A phenylalanine in a loop, with an isoleucine on one side and an aspartate on the other, was the landmark of this site, offering an oily ring right beside a negative charge. It belonged to our target, a DUF2922 domain-containing protein from Thermoanaerobacteraceae.

The target sequence, possibly one domain of that protein, was: MAVQLQMNFKNKLGSNFRINVDNALETLTDDQVKTAMETIISKNIFDTSGGELVEAVSASLVSTTEKEFAVK

The starting design, an 84-residue minibinder, was: MKIDYLEVNISVDGGYLYLEFRFRSSDDRKEYAFVLRMSDDEVRITPLSEEEEENPLLITLKLLIALAGSKAFKRLLEFIEELQ

Predicted starting complex, target first:
């Protein structure tokens, strides 16, 4: 099962910007994720259409499960 | 982390910009690879490292930090932004 880390930020203009990391470990801790998001902001690597990333908003581990219904 | 070399492959597909990076770290002499899929409001990072003990988030951070110091990467982002 593939697990993705989704990290949500706000840019300087207040728009949302999401950074996702595939194949994330399910054992990630709050501190590891918080440190990663702070590092991404401080290094200012991404210059989005709304400016630099300025705020860490939220993060979650997401797994996708598919159920196929019999509709024909 | 010091980088011995960096290879970048660029493609566009389905309205997304794909950057495939391959680099070698001089610190541990290991080769790392990952793909960035970029759109206006999202970046998806897919680490391709085969080292089982390496955390994908850590690999991603190592790369992002290395890229932050790269003039070539900065010029690439500026070029891409001018195309839009």
């Amino acid at each position: 099962m593939a697990v993705q880390l989704q990290m949500n930020f706000k840019n300087k203009l207040g728009s949302n910007f999401r950074i996702n990391v595939d194949n994330a470990l399910e054992t990630l801790t709050d501190d590891q994720v918080k440190t990663a998001m702070e590092t991404i902001i401080s290094k200012n690597i991404f210059d989005t259409s709304g400016g630099e990333l300025v705020e860490a908003v939220s993060a979650s581990l997401v797994s996708t499960t598919e159920k196929e219904f019999a509709v024909k | 982390m010091k980088i011995d070399y960096l290879e970048v492959n660029i493609s566009v597909d389905g309205g997304y910009l794909y950057l495939e990076f391959r680099f070698r770290s001089s610190d541990d002499r290991k080769e790392y690879a990952f793909v960035l899929r970029m759109s206006d409001d999202e970046v998806r990072i897919t680490p391709l490292s085969e080292e089982e003990e390496e955390n994908p988030l850590l690999i991603t951070l190592k790369l992002l930090i290395a890229l932050a110091g790269s003039k070539a990467f900065k010029r690439l982002l500026e070029f891409i932004e001018e195309l839009q």

All the structures and binding effects here were computed, and would need experiments to confirm them.

At the start, the binder's fourth strand and the loop before it paired with the backbone of target Arg18, Asn20 and Asp22. Its first helix covered a largely hydrophobic surface running from target Leu25 to that phenylalanine, Phe46. Each trial mutated the current lead, the best binder so far, and was compared with it.

The first trial put alanine in place of Pro56, leucine in place of Thr60 and alanine in place of Leu64, and was flagged as probably looser in the model. The original helix residues had touched target Asn23, Leu25, Val21, Ile40, Ile45 and Phe46. The variant could not be placed reliably. Shrinking Leu64 may have removed hydrophobic cover, but its effect was not isolated.

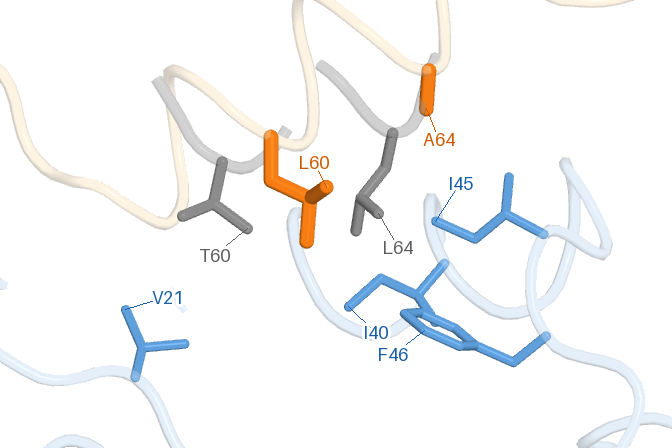
Alanine in place of Leu64 and leucine in place of Thr60, with old side chains gray, new ones orange, and target Val21, Ile40, Ile45 and Phe46 blue. Here and below, any dashes link polar atoms that lie close in one sampled model; only those that persist from model to model count as bonds in the text.

Arginine in place of Ile45, tryptophan in place of Leu57 and serine in place of Leu61 made what was predicted to be a worse binder. The old side chains had rested against target Val21, Leu5, Leu28, Ala36 and Ile40, and no dependable arrangement emerged for the new ones. Charge, bulk and a small polar group together plausibly suited that oily surface poorly.

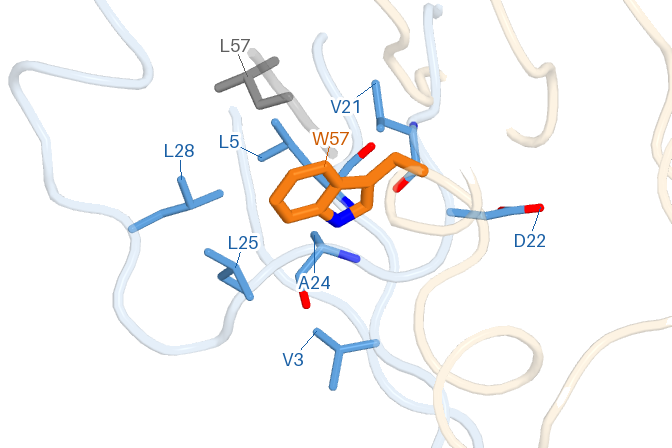
Tryptophan in place of Leu57, overlaid on the earlier pose near target Leu5, Val21, Leu25 and Leu28.

With glutamate in place of Asn9, isoleucine in place of Leu61 and glutamate in place of Ile65, modelled engagement with the target intensified. Isoleucine kept target Ala36 and Ile40 and added Thr39. Binder Glu65 still lay against target Thr39 and Lys43, where a negative charge may have helped, while position 9 made no lasting contact. All three mutations went into the current lead.

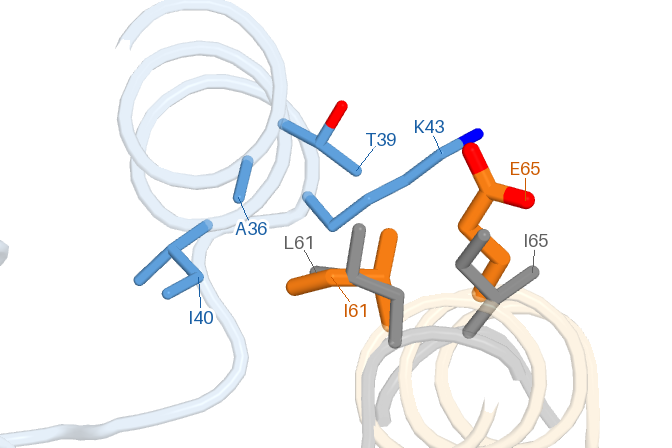
Isoleucine in place of Leu61 and glutamate in place of Ile65, beside target Ala36, Thr39, Ile40 and Lys43.

The computed guess for isoleucine in place of Asp40, histidine in place of Val43 and leucine in place of Pro47 was that they greatly weakened binding. Valine had nestled against target Phe17 and Phe46, proline had met target Asp22, and aspartate had only grazed the surface. The variant had no trustworthy placement, so a disturbed strand pairing was only a suspicion.

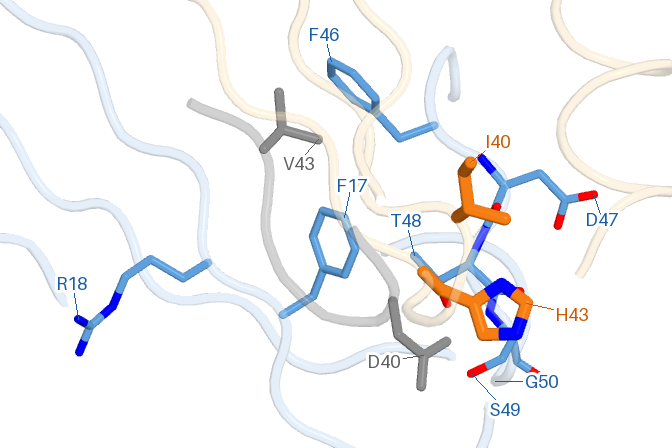
Histidine in place of Val43 and isoleucine in place of Asp40, overlaid on the earlier pose near target Phe17, Phe46 and Ser49.

Leucine in place of Ile45, alone, was flagged for probably looser predicted binding. The backbone hydrogen bonds to target Asn20 and Asp22 survived, but the contact with target Val21 disappeared. Isoleucine branches closer to the backbone and favors strands, so shape seemed to matter even at equal size.

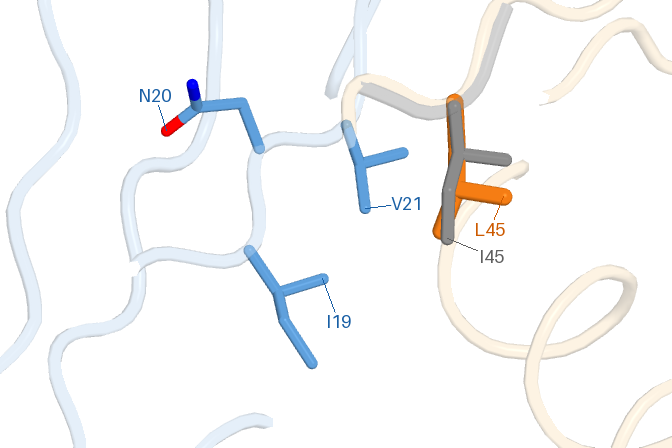
Leucine in place of binder Ile45, opposite target Ile19, Asn20 and Val21.

Aspartate in place of Glu65 went down as a predicted neutral change. The shorter acid gave up target Thr39 and formed a salt bridge with target Lys43. Perhaps gain and loss cancelled, and glutamate stayed.

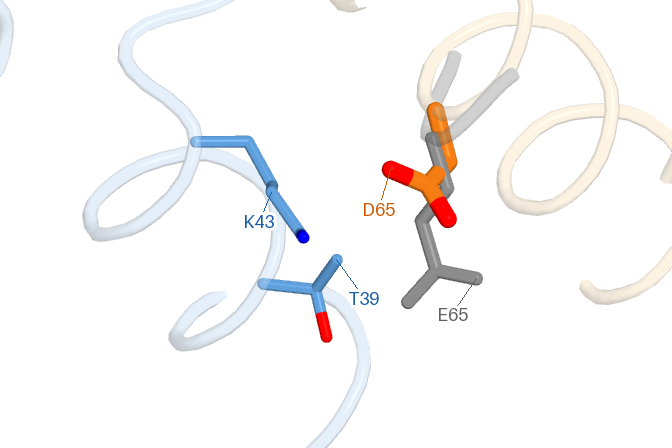
Aspartate in place of Glu65, with target Thr39 and Lys43.

With methionine in place of Val43 and phenylalanine in place of both Leu57 and Leu64, engagement was expected to remain steady. Binder positions 43 and 64 kept their partners, while the ring at 57 traded target Val33 for Met7 and Val21. These larger hydrophobic groups apparently fitted without adding anything overall, and were not kept.

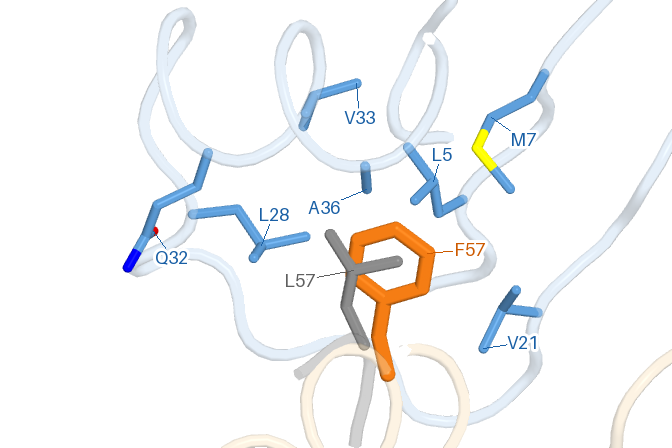
Phenylalanine in place of Leu57, among target Leu5, Met7, Val21, Leu28, Val33 and Ala36.

Valine in place of both Glu42 and Ala68 weakened binding, by the model's estimate. Glutamate had leaned on target Arg18 and hydrogen-bonded to target Asn20, whereas valine hardly reached either. Binder position 68 shifted from target Lys43 to target Ile45. Losing the polar contact was one plausible cause.

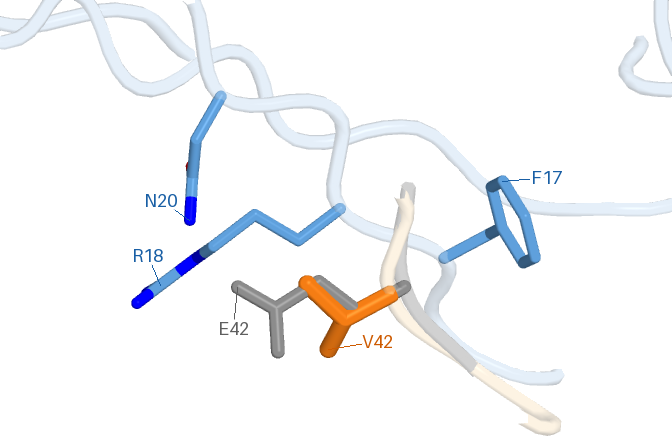
Valine in place of Glu42, near target Phe17, Arg18 and Asn20.

Lysine in place of both Ile61 and Glu81 came out of the calculation as probably looser than the current lead. Binder Lys81 turned a repulsion with target Asp47 into a salt bridge, but Lys61 lost target Thr39 and Ile40, keeping only Ala36. I inferred that putting a charge on that hydrophobic patch cost more than the bridge returned.

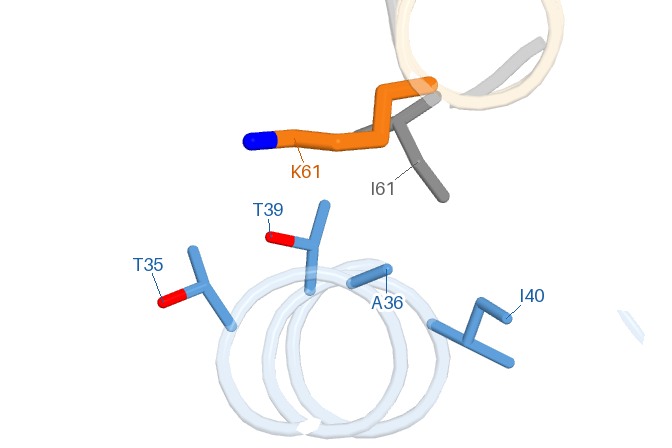
Lysine in place of Ile61, facing target Ala36, Thr39 and Ile40.

For valine in place of Thr60, the computed verdict was probably a neutral change. Threonine had only brushed target Val21 in the current lead, and valine found no consistent partner, so little seemed to be at stake. Threonine remained.

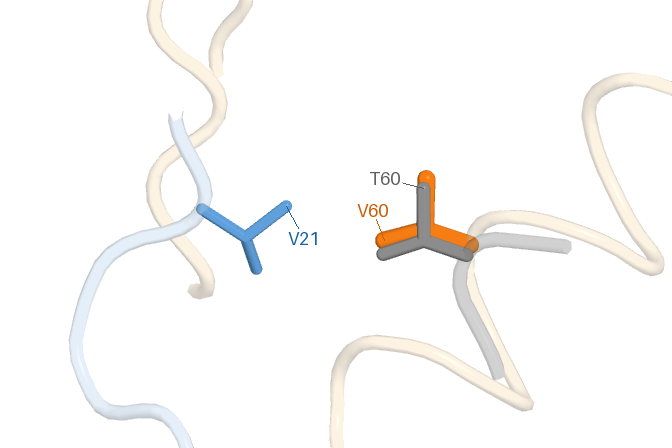
Valine in place of Thr60, near target Val21.

With arginine in place of Glu65 and lysine in place of Glu81, predicted engagement held steady. Lysine again bridged to target Asp47, while arginine kept target Thr39 but brought a positive charge near target Lys43. Relieving one repulsion while creating another may have balanced out, and the current lead stood.

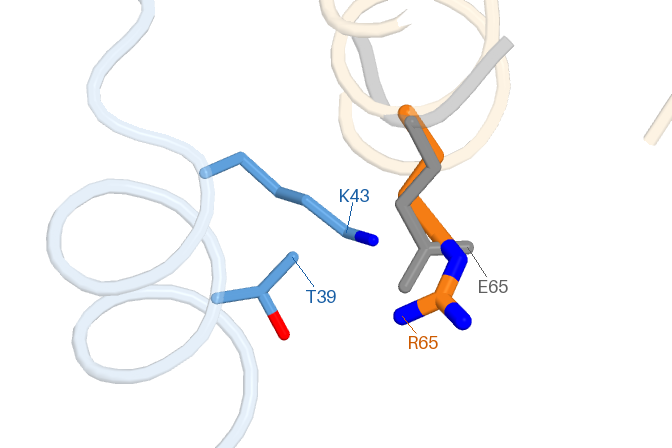
Arginine in place of Glu65, beside target Thr39 and Lys43.

Valine in place of Glu51, glutamine in place of Leu77 and lysine in place of Glu81 were expected to strengthen binding. Leucine had scarcely reached target Ile45. Glutamine, whose amide can both donate and accept hydrogen bonds, engaged the backbone of target Ile45 and Asp47 and lay against Phe46. Lysine bridged to target Asp47 and touched Thr48 and Ser49, and binder Asp40 gained hydrogen bonds to that serine. Position 51 had no stable contact. The second helix now seemed to complement the target's loop, and all three mutations were carried forward.

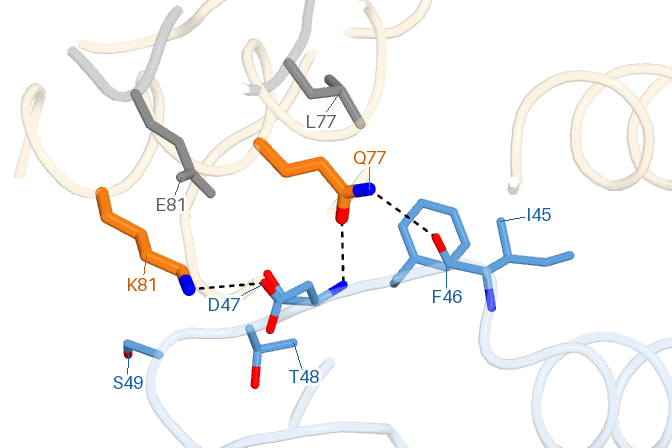
Lysine in place of Glu81 and glutamine in place of Leu77, with the old binder overlaid on the new pose along target Ile45 to Ser49.

Alanine in place of Val43 was flagged as probably looser in the prediction. It retained the strand hydrogen bonds and still touched target Phe17 and Phe46, but binder Met38 lost target Phe46, and binder Asp40 lost its bonds to target Ser49. A lone methyl group probably underfilled the space by the rings.

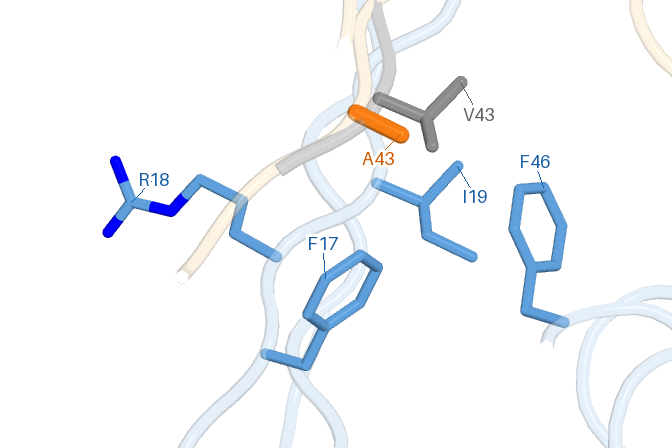
Alanine in place of Val43, against target Phe17, Ile19 and Phe46.

Asparagine in place of Pro56 gave what was modelled as probably a better binder. Proline had simply rested on target Leu25, whereas asparagine hydrogen-bonded to the backbone of target Asp22 and Asn23. Satisfying those backbone groups was the likely benefit, and this single mutation joined the current lead.

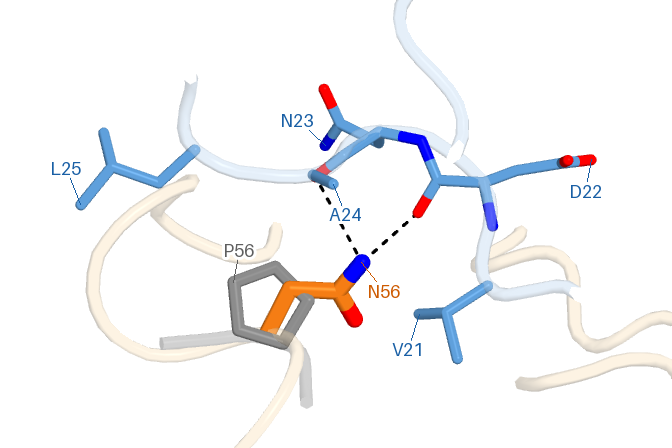
Asparagine in place of Pro56, beside target Asp22, Asn23 and Leu25.

With proline in place of Glu54, methionine in place of Leu57 and tryptophan in place of Gln77, computed engagement faded sharply. Methionine kept leucine's partners, and position 54 stayed marginal. Tryptophan reached target Phe17 and Phe46 but gave up glutamine's bonds to the target backbone, and binder Asn56 lost its bond to target Asp22. Those losses, or proline straining the first helix, could have been responsible.

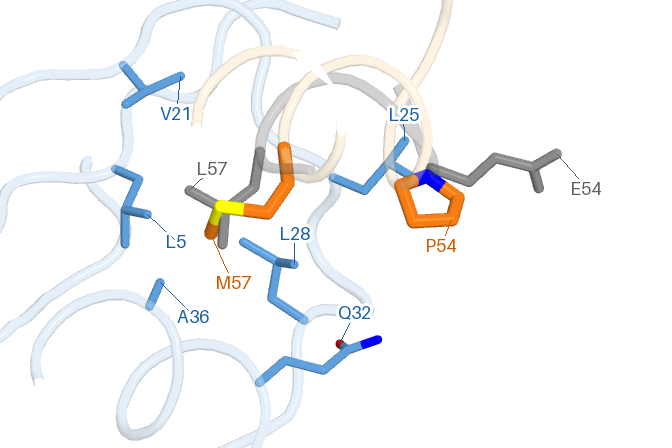
Methionine in place of Leu57 and proline in place of Glu54, near target Leu5, Leu25, Leu28 and Ala36.

The model's guess was that tyrosine in place of Phe34 and lysine in place of Glu53 strengthened binding. Lysine kept target Leu25 and added Asn23, and binder Glu54 settled against the same leucine. Neither ring at 34 made persistent contact with the target. These modest changes did not clearly explain the gain, but both mutations were kept.

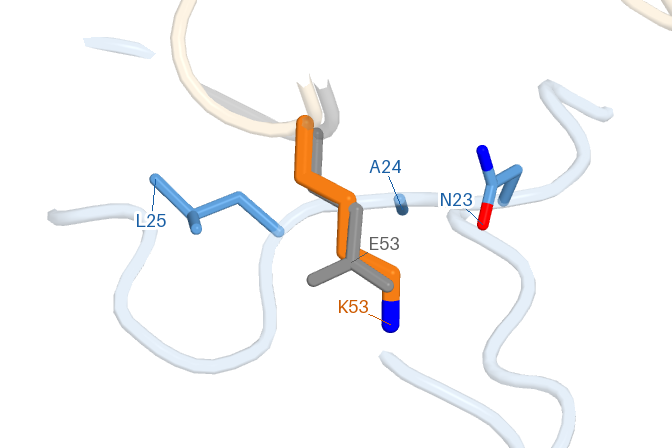
Lysine in place of Glu53, with target Asn23, Ala24 and Leu25.

Tryptophan in place of both Val43 and Lys53, with leucine in place of Arg44, was predicted to bind more loosely. Binder position 43 lost target Ile19, leucine could not keep the salt bridge to target Asp22, and position 53 left target Asn23 and merely skimmed Leu25. Any of these could have contributed.

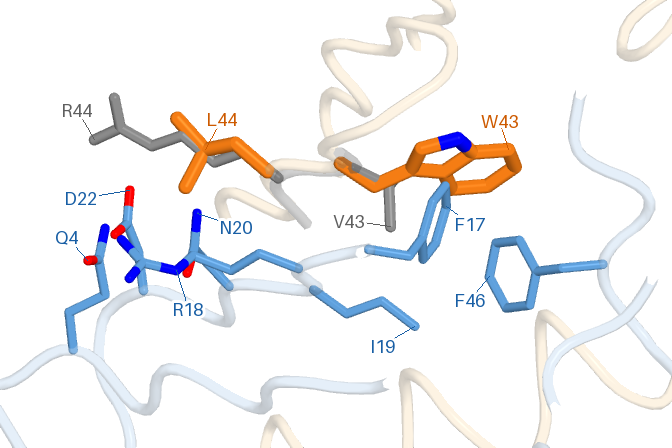
Tryptophan in place of Val43 and leucine in place of Arg44, opposite target Phe17, Ile19, Asn20, Asp22 and Phe46.

Aspartate in place of Glu78 was probably a neutral change in computed binding. Either acid sat near target Asp47, so the repulsion presumably persisted, although binder Lys74 gained a salt bridge to that residue. The mutation was not retained.

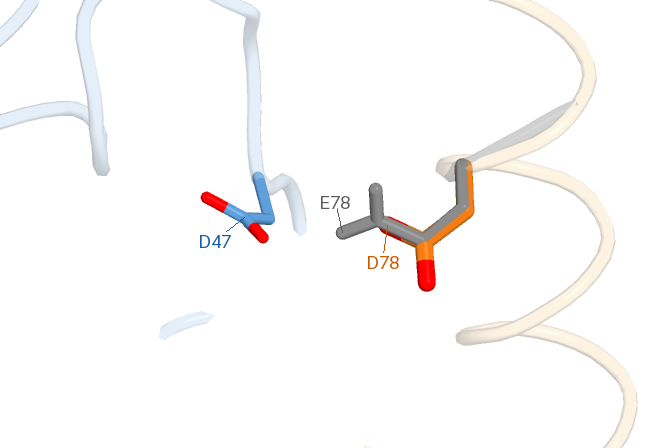
Aspartate in place of Glu78, near target Asp47.

With proline in place of Asp41, aspartate in place of Glu42 and arginine in place of Ala68, modelled engagement faded. Proline preserved the backbone bond to target Arg18, aspartate exchanged contact with that arginine for a hydrogen bond to target Asn20, and binder Arg68 bonded to the backbone of target Lys43. The contacts offered no clear reason for the decline.

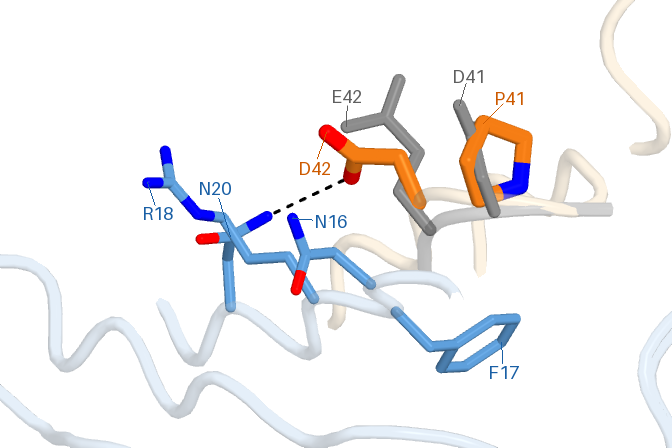
Proline in place of Asp41 and aspartate in place of Glu42, by target Asn16, Phe17, Arg18 and Asn20.

The best design overall was therefore the one carrying Glu9, Tyr34, Val51, Lys53, Asn56, Ile61, Glu65, Gln77 and Lys81. It was predicted to bind far better than the start, with a confidently modelled interface.

Its sequence was: MKIDYLEVEISVDGGYLYLEFRFRSSDDRKEYAYVLRMSDDEVRITPLSEVEKENNLLITIKLLEALAGSKAFKRLQEFIKELQ

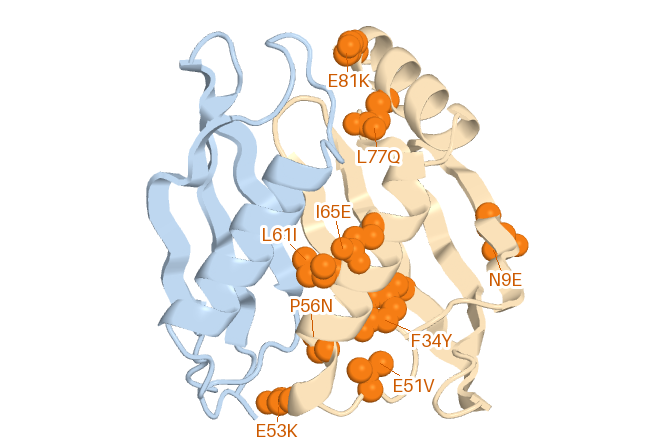
The whole final complex, with the target pale blue, the binder pale orange and side chains that differ from the start as orange spheres.

So what did this target want? The predictions favored a binder strand paired with target Arg18 through Asp22, carrying a medium-sized hydrophobic residue at 43 for the two phenylalanines and isoleucine at 45. On the binder's first helix, they favored hydrophobic side chains at 57, 61 and 64, and asparagine at 56 to bond with the target backbone. Combined mutations also pointed to polar partners around that core: binder Glu42 by target Arg18, Arg44 by target Asp22, an acid at 65 by target Lys43, and Gln77 and Lys81 along the loop bearing target Asp47.

The clearest things to avoid were alanine at binder position 43 and leucine at 45. Less certainly, because they came with other mutations, the predictions disfavored rings at 43, charges at 45 or 61, and trading the hydrogen bonds at 77 for hydrophobic bulk.